# Editing a minibinder against ureidoglycolate lyase

The target is ureidoglycolate lyase from a Rhodospirillales bacterium.

Target sequence: MSLNWEPLSRENFANFGDVIEVGAGTRVLINDGTTVRHDDLANVDVAQDGGRPVVSIFESSPFDFPLQITMLERHPKGSQAFIPLDDHPYFVVVAPRGESVSPEDMKIFLATGKQGVNYPKGIWHHPVIVMNPMNFLVIDRSEAETNCDLFHFPKSGDPLVLERP

Starting binder: DDVEQVVIRFADGRAIRLFFARMSPEEKAEVIAETVQRQLRASDGTLEVRVRFGDGEEHTFRVGADEESIRELLRELLEALEEAEARRRR

Predicted complex (target, then binder):
Amino acid sequence: MSLNWEPLSRENFANFGDVIEVGAGTRVLINDGTTVRHDDLANVDVAQDGGRPVVSIFESSPFDFPLQITMLERHPKGSQAFIPLDDHPYFVVVAPRGESVSPEDMKIFLATGKQGVNYPKGIWHHPVIVMNPMNFLVIDRSEAETNCDLFHFPKSGDPLVLERP
Amino acid sequence: DDVEQVVIRFADGRAIRLFFARMSPEEKAEVIAETVQRQLRASDGTLEVRVRFGDGEEHTFRVGADEESIRELLRELLEALEEAEARRRR
């Protein structure tokens, strides 16, 4: 099955999470007029069971296309934010909460390198899919490796194929 | 409905829950082994890994990140999964 995508926007991503970008959220002029604050863009929700926020950099390597989507992951105890540090487009793949993922409910967005995303707890997502090497600033929960569920699509079913944009 | 949960626990406290939709024992064994391989640090040492299958049975493996150790894990997982499948068919 060839997968469709749409440009990432705050509106079309609203059922899955937050979009982190200039122009989102409430604009507040601060520092005697020298700074515009784009306020409250993402809910960093990592405290469950004694978690703490952690900042990391992910160095993402490009995928080969066409790309078959074979799995999604989720973090049941913490949110996870990705803010690009390089100005290249990338794919964001998500699905709603649940114990399984229906391919029909999976959504794919093409983000610009000026748009970050934040996944609330339990939202299914693929690792970011880049077409060029890209770094991301990541804000997530301490002990993230013990806060991970994986859903695998059947290999014998219709392949879920993403083409290069 | 046809979703099976498998839990992988590493001796260092890491845990991963896998959710499978209609996979054969061979496919499950491959995914579990690949998941373990990705989680192991690059080292010559071995780590105890506990895998709980959908039927609640738990199996313990000693696994290193090298290709031979992962191949042995795959073989052992497949045997255990096939035995579990055979019991369900009785």
């Amino acid at each position: 099955m060839s997968l469709n995508w749409e440009p990432l926007s705050r509106e079309n991503f609203a059922n899955f999470g937050d979009v982190i970008e200039v122009g989102a959220g409430t604009r507040v002029l601060i520092n005697d007029g020298t700074t515009v604050r784009h306020d409250d863009l993402a809910n960093v929700d990592v405290a469950q069971d004694g978690g703490r926020p952690v900042v990391s950099i992910f160095e993402s390597s490009p995928f080969d296309f066409p790309l078959q989507i074979t799995m999604l992951e989720r973090h049941p105890k913490g949110s996870q934010a990705f803010i690009p540090l390089d100005d290249h487009p990338y794919f964001v793949v998500v699905a709603p909460r649940g114990e399984s993922v229906s391919p029909e409910d999976m959504k794919i967005f093409l983000a610009t390198g000026k748009q970050g995303v934040n996944y609330p707890k339990g939202i299914w997502h693929h690792p970011v899919i880049v077409m060029n090497p890209m770094n991301f600033l990541v804000i997530d929960r301490s002990e993230a490796e013990t806060n991970c569920d994986l859903f695998h699509f059947p290999k014998s079913g219709d392949p879920l194929v993403l083409e290069r944009p | 409905d046809d979703v099976e949960q498998v839990v992988i626990r590493f001796a260092d406290g890491r845990a991963i829950r896998l959710f499978f939709a209609r996979m054969s024992p061979e496919e499950k064994a491959e995914v579990i082994a690949e998941t373990v391989q990705r989680q192991l640090r690059a080292s010559d040492g071995t780590l105890e890994v506990r895998v709980r299958f959908g039927d609640g049975e738990e199996h313990t493996f000693r696994v290193g990140a090298d290709e031979e150790s992962i191949r042995e894990l795959l073989r052992e997982l497949l045997e255990a999964l096939e035995e579990a499948e055979a019991r369900r068919r009785r």

All structures and binding outcomes here are computed, and none has been tested by experiment.

## The binder's second strand and the following loop

Problem: Binder I16 packs against target L150. Is a variant with I to W at position 16 predicted to lose affinity?

Solution: No, predicted affinity is preserved. W16 only grazes target C148, so the L150 packing seems dispensable. The starting design stays.

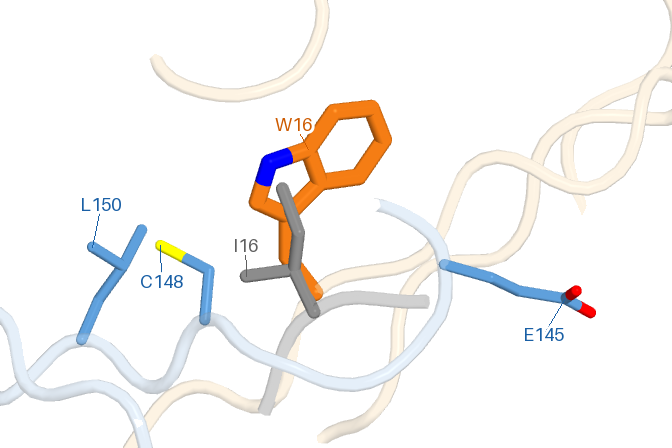
I to W at position 16, with the old side chain gray, the new one orange, and target E145, C148 and L150 blue. Dashes in these pictures mark polar contacts in a single prediction; some don't hold up in repeat predictions, and the text doesn't count them.

Problem: Binder R17 makes backbone hydrogen bonds with target C148 and L150 and a salt bridge with D149, near the like-charged R74. Binder E27, in the first helix, rests on target K155. With R to V at position 17 and E to L at position 27, is predicted binding stronger or weaker?

Solution: Much weaker, with no reliable placement on the target. Both edits remove a charge beside an opposite one, so either could be responsible.

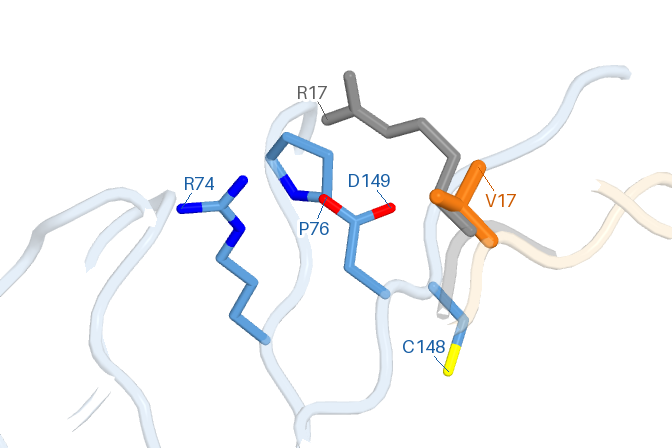
R to V at position 17, with target R74, P76, C148 and D149.

Problem: Binder R22, in the loop, brushes target P154. Compare R to P at position 22 with the best design so far: which is predicted to bind more tightly?

Solution: The variant, which becomes the best design so far. P22 still only brushes P154, but binder E34 gains a salt bridge with target K155. Proline restricts the backbone and may steady the loop leading into the helix.

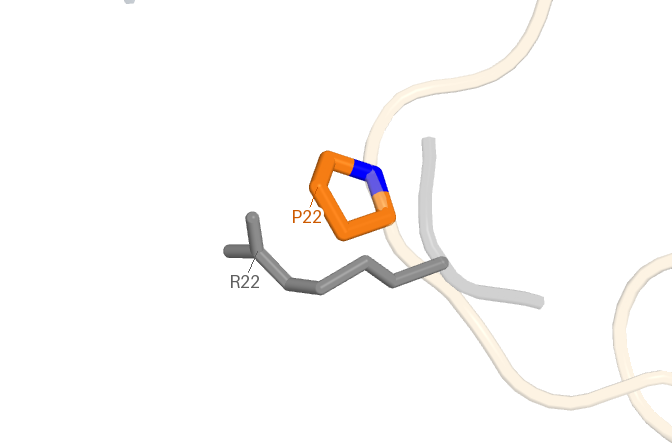
R to P at position 22, with no target residue close enough to draw.

Problem: Binder G13 grazes target T146, while binder A21 packs on target F151 and makes a backbone hydrogen bond with H152. How would G to Y at position 13 and A to V at position 21 change the modelled interaction?

Solution: They would weaken it greatly. Y13 remains marginal, and V21 packs on target F151 and P154 but loses the backbone bond. A branched side chain may fit poorly here, though neither edit is isolated.

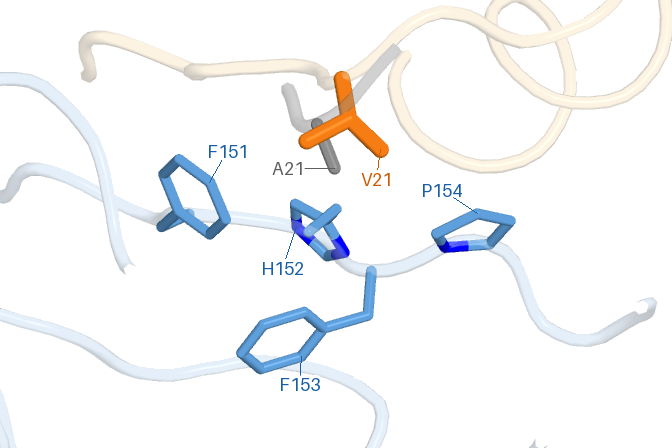
A to V at position 21, with target F151, H152, F153 and P154.

Problem: Binder F19 packs on target W124, D149 and F151, and its backbone bonds to L150 and H152. Binder G13 skims target T146. Do G to E at position 13 and F to R at position 19 cost predicted affinity?

Solution: Yes, they do. E13 just reaches target N147. R19 keeps the backbone bonds, forms a salt bridge with target D149 and bonds to the E99 backbone, but lies near R74. That repulsion, or the missing ring, may outweigh the gains.

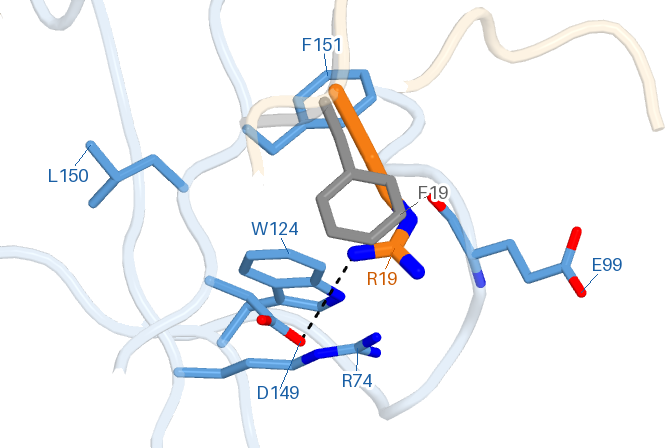
F to R at position 19, with target R74, E99, W124, D149 and F151.

Problem: Binder A15 lightly touches target T146 and C148, and binder F19 lies against target W124, D149 and F151. With A to L at position 15 and F to W at position 19, is predicted binding stronger or weaker?

Solution: Weaker. L15 stays peripheral, while W19 keeps the packing and adds a hydrogen bond to target E99. The contacts do not explain the decline.

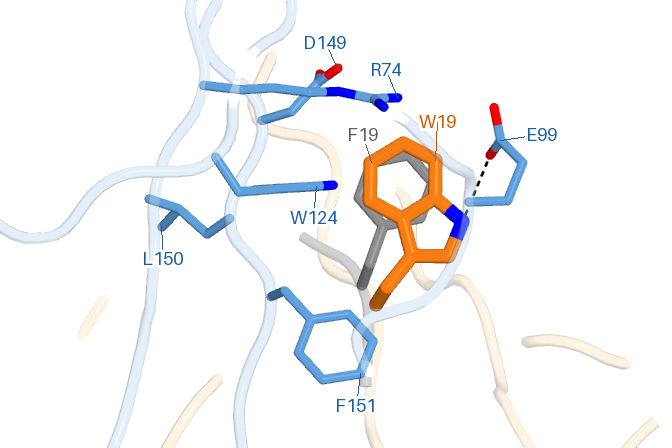
F to W at position 19, with target E99, W124, D149 and F151.

Problem: Binder R14 packs on target T146, and binder F19 on target W124, D149 and F151. Which is predicted to bind more tightly, the best design so far or a variant with R to E at position 14 and F to V at position 19?

Solution: The best design so far, by a wide margin. V19 keeps the backbone bonds but packs only on target F151, and E14 grazes target E145 and T146. Lost packing and neighboring negative charges may both contribute.

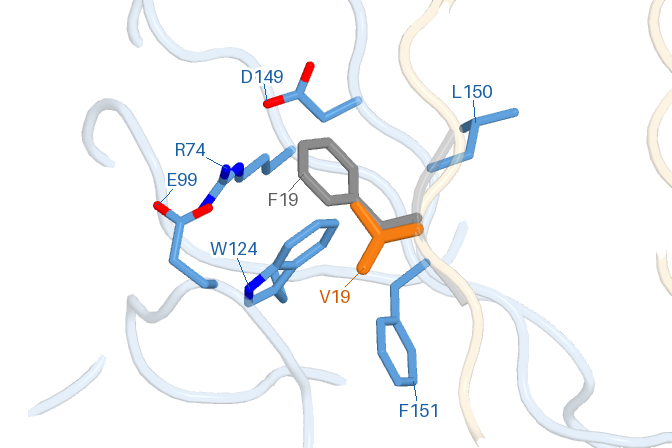
F to V at position 19, with target W124, D149 and F151.

Problem: Binder G13 grazes target T146, and binder R17 forms its salt bridge with target D149. How would G to Y at position 13 and R to Y at position 17 change the modelled interaction?

Solution: They would weaken it. Y13 finds no lasting contact. Y17 preserves the backbone bonds and the packing on D149, but the salt bridge is gone, a plausible cause.

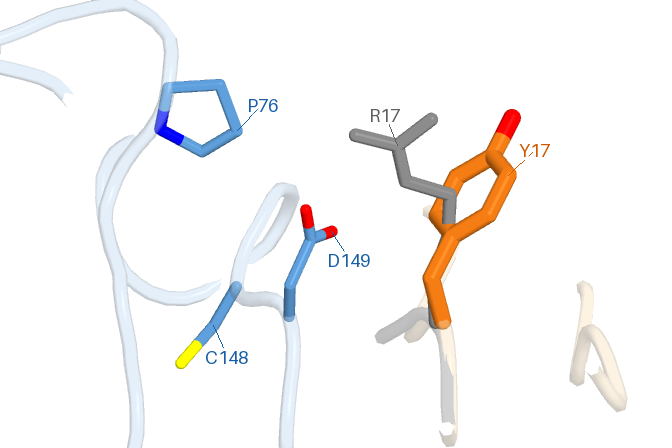
R to Y at position 17, with target P76, C148 and D149.

Problem: Binder R17 pairs with target D149, and binder M23 lies across target H152, F153 and P154. Do R to K at position 17 and M to G at position 23 lower predicted affinity?

Solution: Yes. Though still positive, K17 loses the salt bridge, along with the backbone bond to target C148. G23 merely brushes P154, and binder I16 and E34 lose their holds on target L150 and K155. Either edit could loosen the fit.

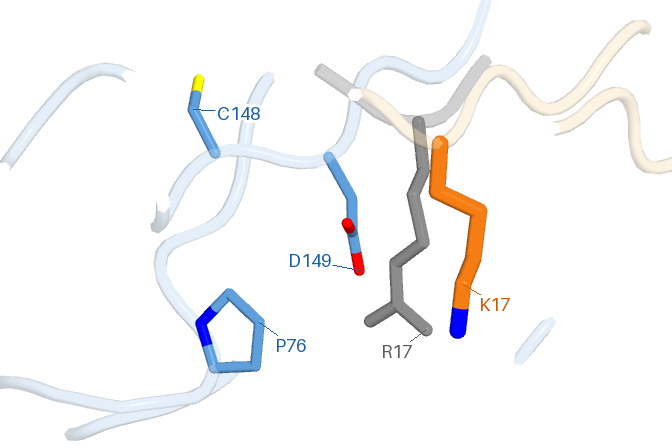
R to K at position 17, with target P76, C148 and D149.

Problem: Binder F19 contacts target W124, D149 and F151, and binder E34 pairs with target K155. With F to E at position 19 and E to D at position 34, is predicted binding stronger or weaker?

Solution: Far weaker, and no dependable bound arrangement emerges. Target E99 and D149 might repel E19, and the shorter D34 might not reach K155.

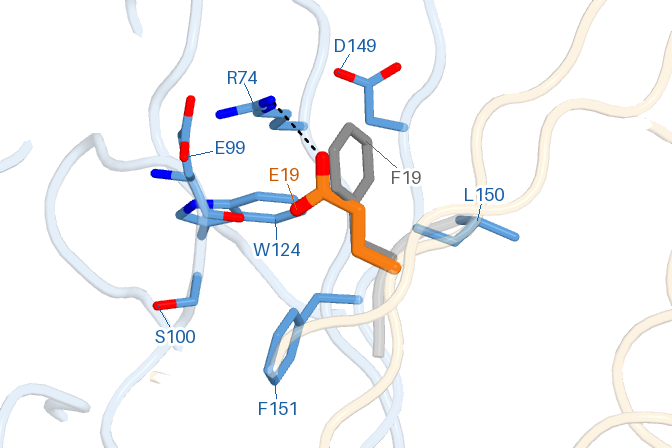
F to E at position 19, with target R74, E99, W124, D149 and F151.

Problem: Binder F20 packs against target H152. Compare F to N at position 20 with the best design so far: which is predicted to bind more tightly?

Solution: The best design so far. N20 hardly meets H152, and binder A21 shifts from target F151 to P154. A small polar side chain probably cannot replace the ring's broad surface against histidine.

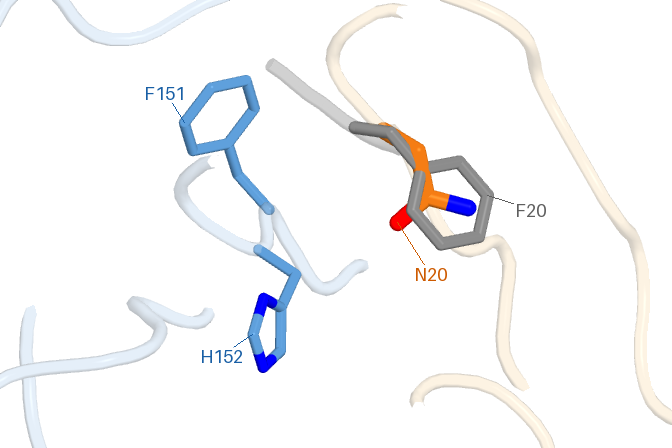
F to N at position 20, with target F151 and H152.

Problem: Binder A15 skims target T146 and C148. How would A to Q at position 15 change the modelled interaction?

Solution: It likely wouldn't change it. Q15 also brushes target N147, but every contact remains light, suggesting a peripheral position. The edit is not kept.

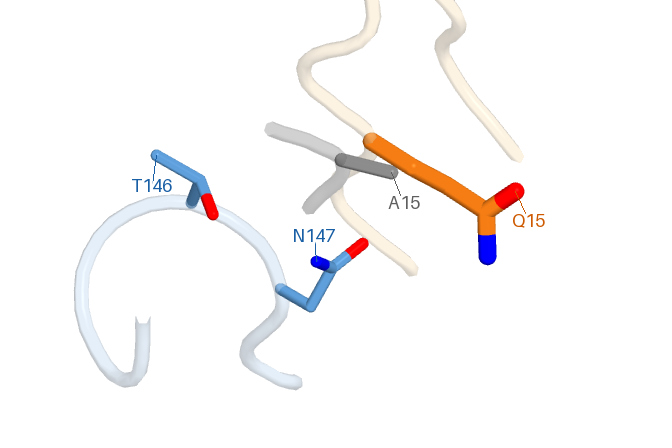
A to Q at position 15, with target T146 and N147.

## The binder's first helix and its neighbors

Problem: Binder K28 has no lasting target contact. Does K to W at position 28 reduce predicted affinity?

Solution: No, it holds about level. W28 also stays clear of the target, which probably explains the tolerance. The best design so far stands.

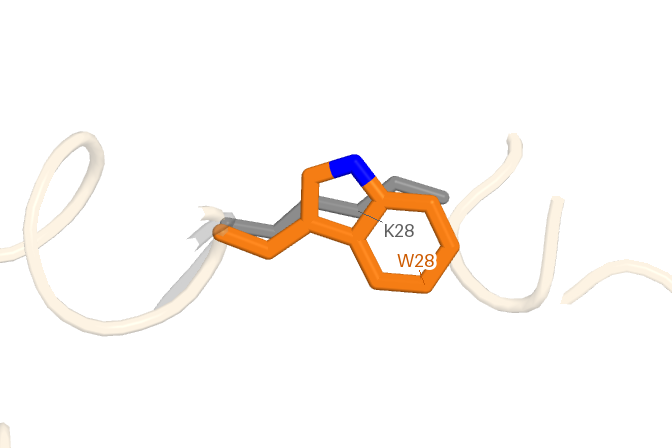
K to W at position 28, with no target residue near enough to draw.

Problem: Binder E27 now lightly touches target P154, K155 and S156. With E to L at position 27 alone, is predicted binding stronger or weaker?

Solution: Much weaker. L27 grazes only K155, and binder M23 loses its packing on target P154. Negative charge near K155 may matter more than the light contacts suggest. This edit could also explain the earlier result with V17, leaving valine's own effect unknown.

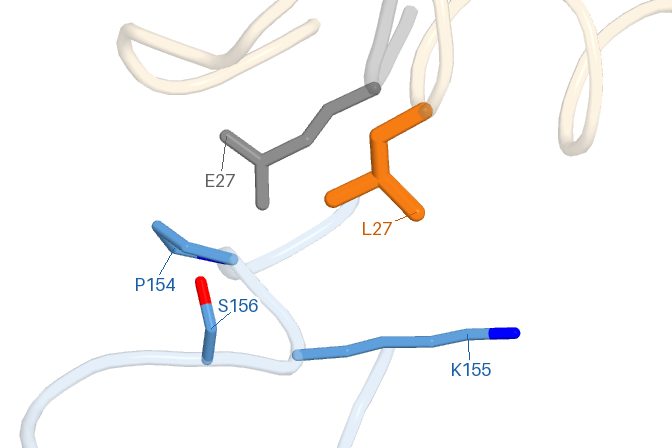
E to L at position 27, with target P154, K155 and S156.

Problem: Binder R17 pairs with target D149, and binder A21 meets target F151 and H152. Which is predicted to bind more tightly, the best design so far or a variant with R to E at position 17 and A to V at position 21?

Solution: The best design so far, by a long way; the variant cannot be placed with confidence. E17 would face the like-charged D149, but V21 also appeared in an earlier steep decline, so the cause is uncertain.

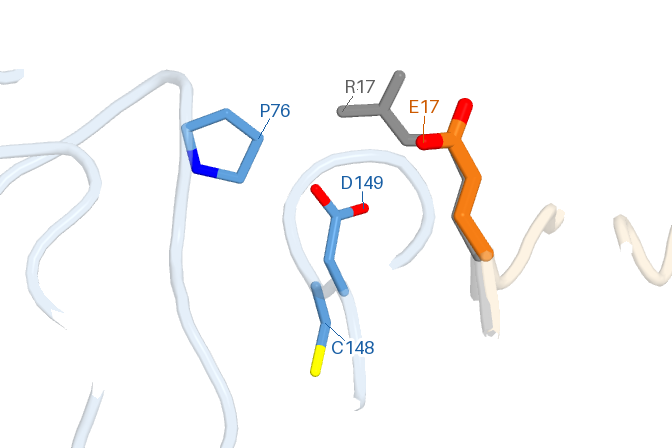
R to E at position 17, with target P76, C148 and D149.

Problem: Binder V3, in a loop, has no lasting target contact, and binder V31 packs on target H152. How would V to I at position 3 and V to A at position 31 change the modelled interaction?

Solution: They would strengthen it, and both are kept. I3 stays off the target, and A31 still packs on H152. Binder L18 now packs there too, F19 adds a hydrogen bond to H152, and E27 bonds to target S156. Alanine may let the helix settle closer, though I3 could contribute indirectly.

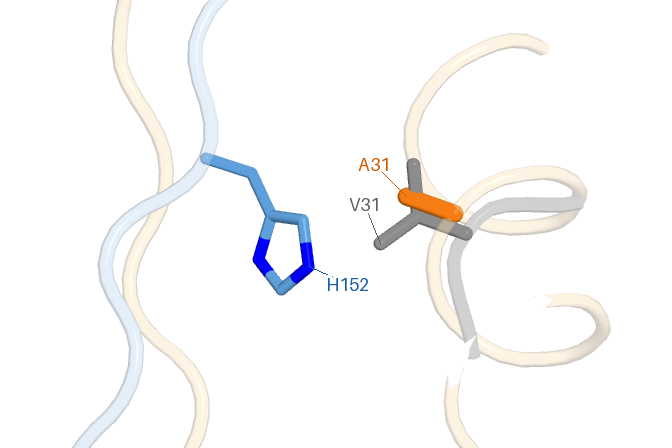
V to A at position 31, with target H152.

## The whole interface

This variant is the best overall. It carries I3, P22 and A31, and is predicted to bind far better than the start.

Final binder: DDIEQVVIRFADGRAIRLFFAPMSPEEKAEAIAETVQRQLRASDGTLEVRVRFGDGEEHTFRVGADEESIRELLRELLEALEEAEARRRR

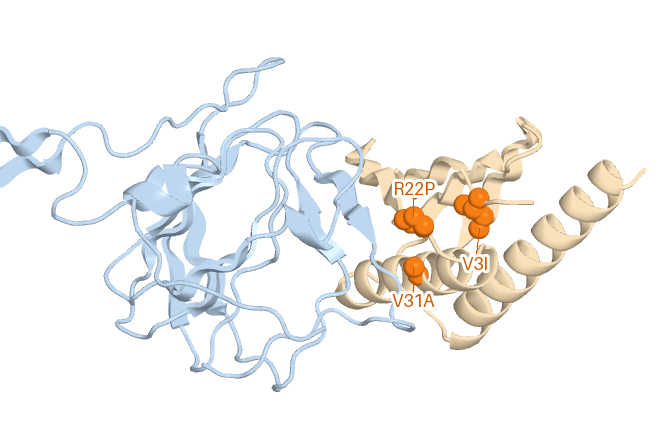
The final complex, with the target pale blue, the binder pale orange and side chains that differ from the start as orange spheres.

The predictions favor a binder strand that pairs with the backbone of target L150 and H152, through binder positions 17, 19 and 21. They favor arginine at 17 against target D149, phenylalanine at 19 against F151, and alanine at 21, although every replacement at these positions came with another edit.

Around target H152, they favor nonpolar packing from binder L18, F20, M23 and a small A31, with a hydrogen bond from T35. Proline suits binder position 22, and glutamates at 27 and 34 suit target S156 and K155. Binder positions 15, 16 and 28 each tolerate a larger side chain without predicted gain.

The clearest edits to avoid are leucine at 27 and asparagine at 20. With less certainty, the predictions also disfavor acidic residues at 17 or 19, valine at 19 or 21, and glycine at 23.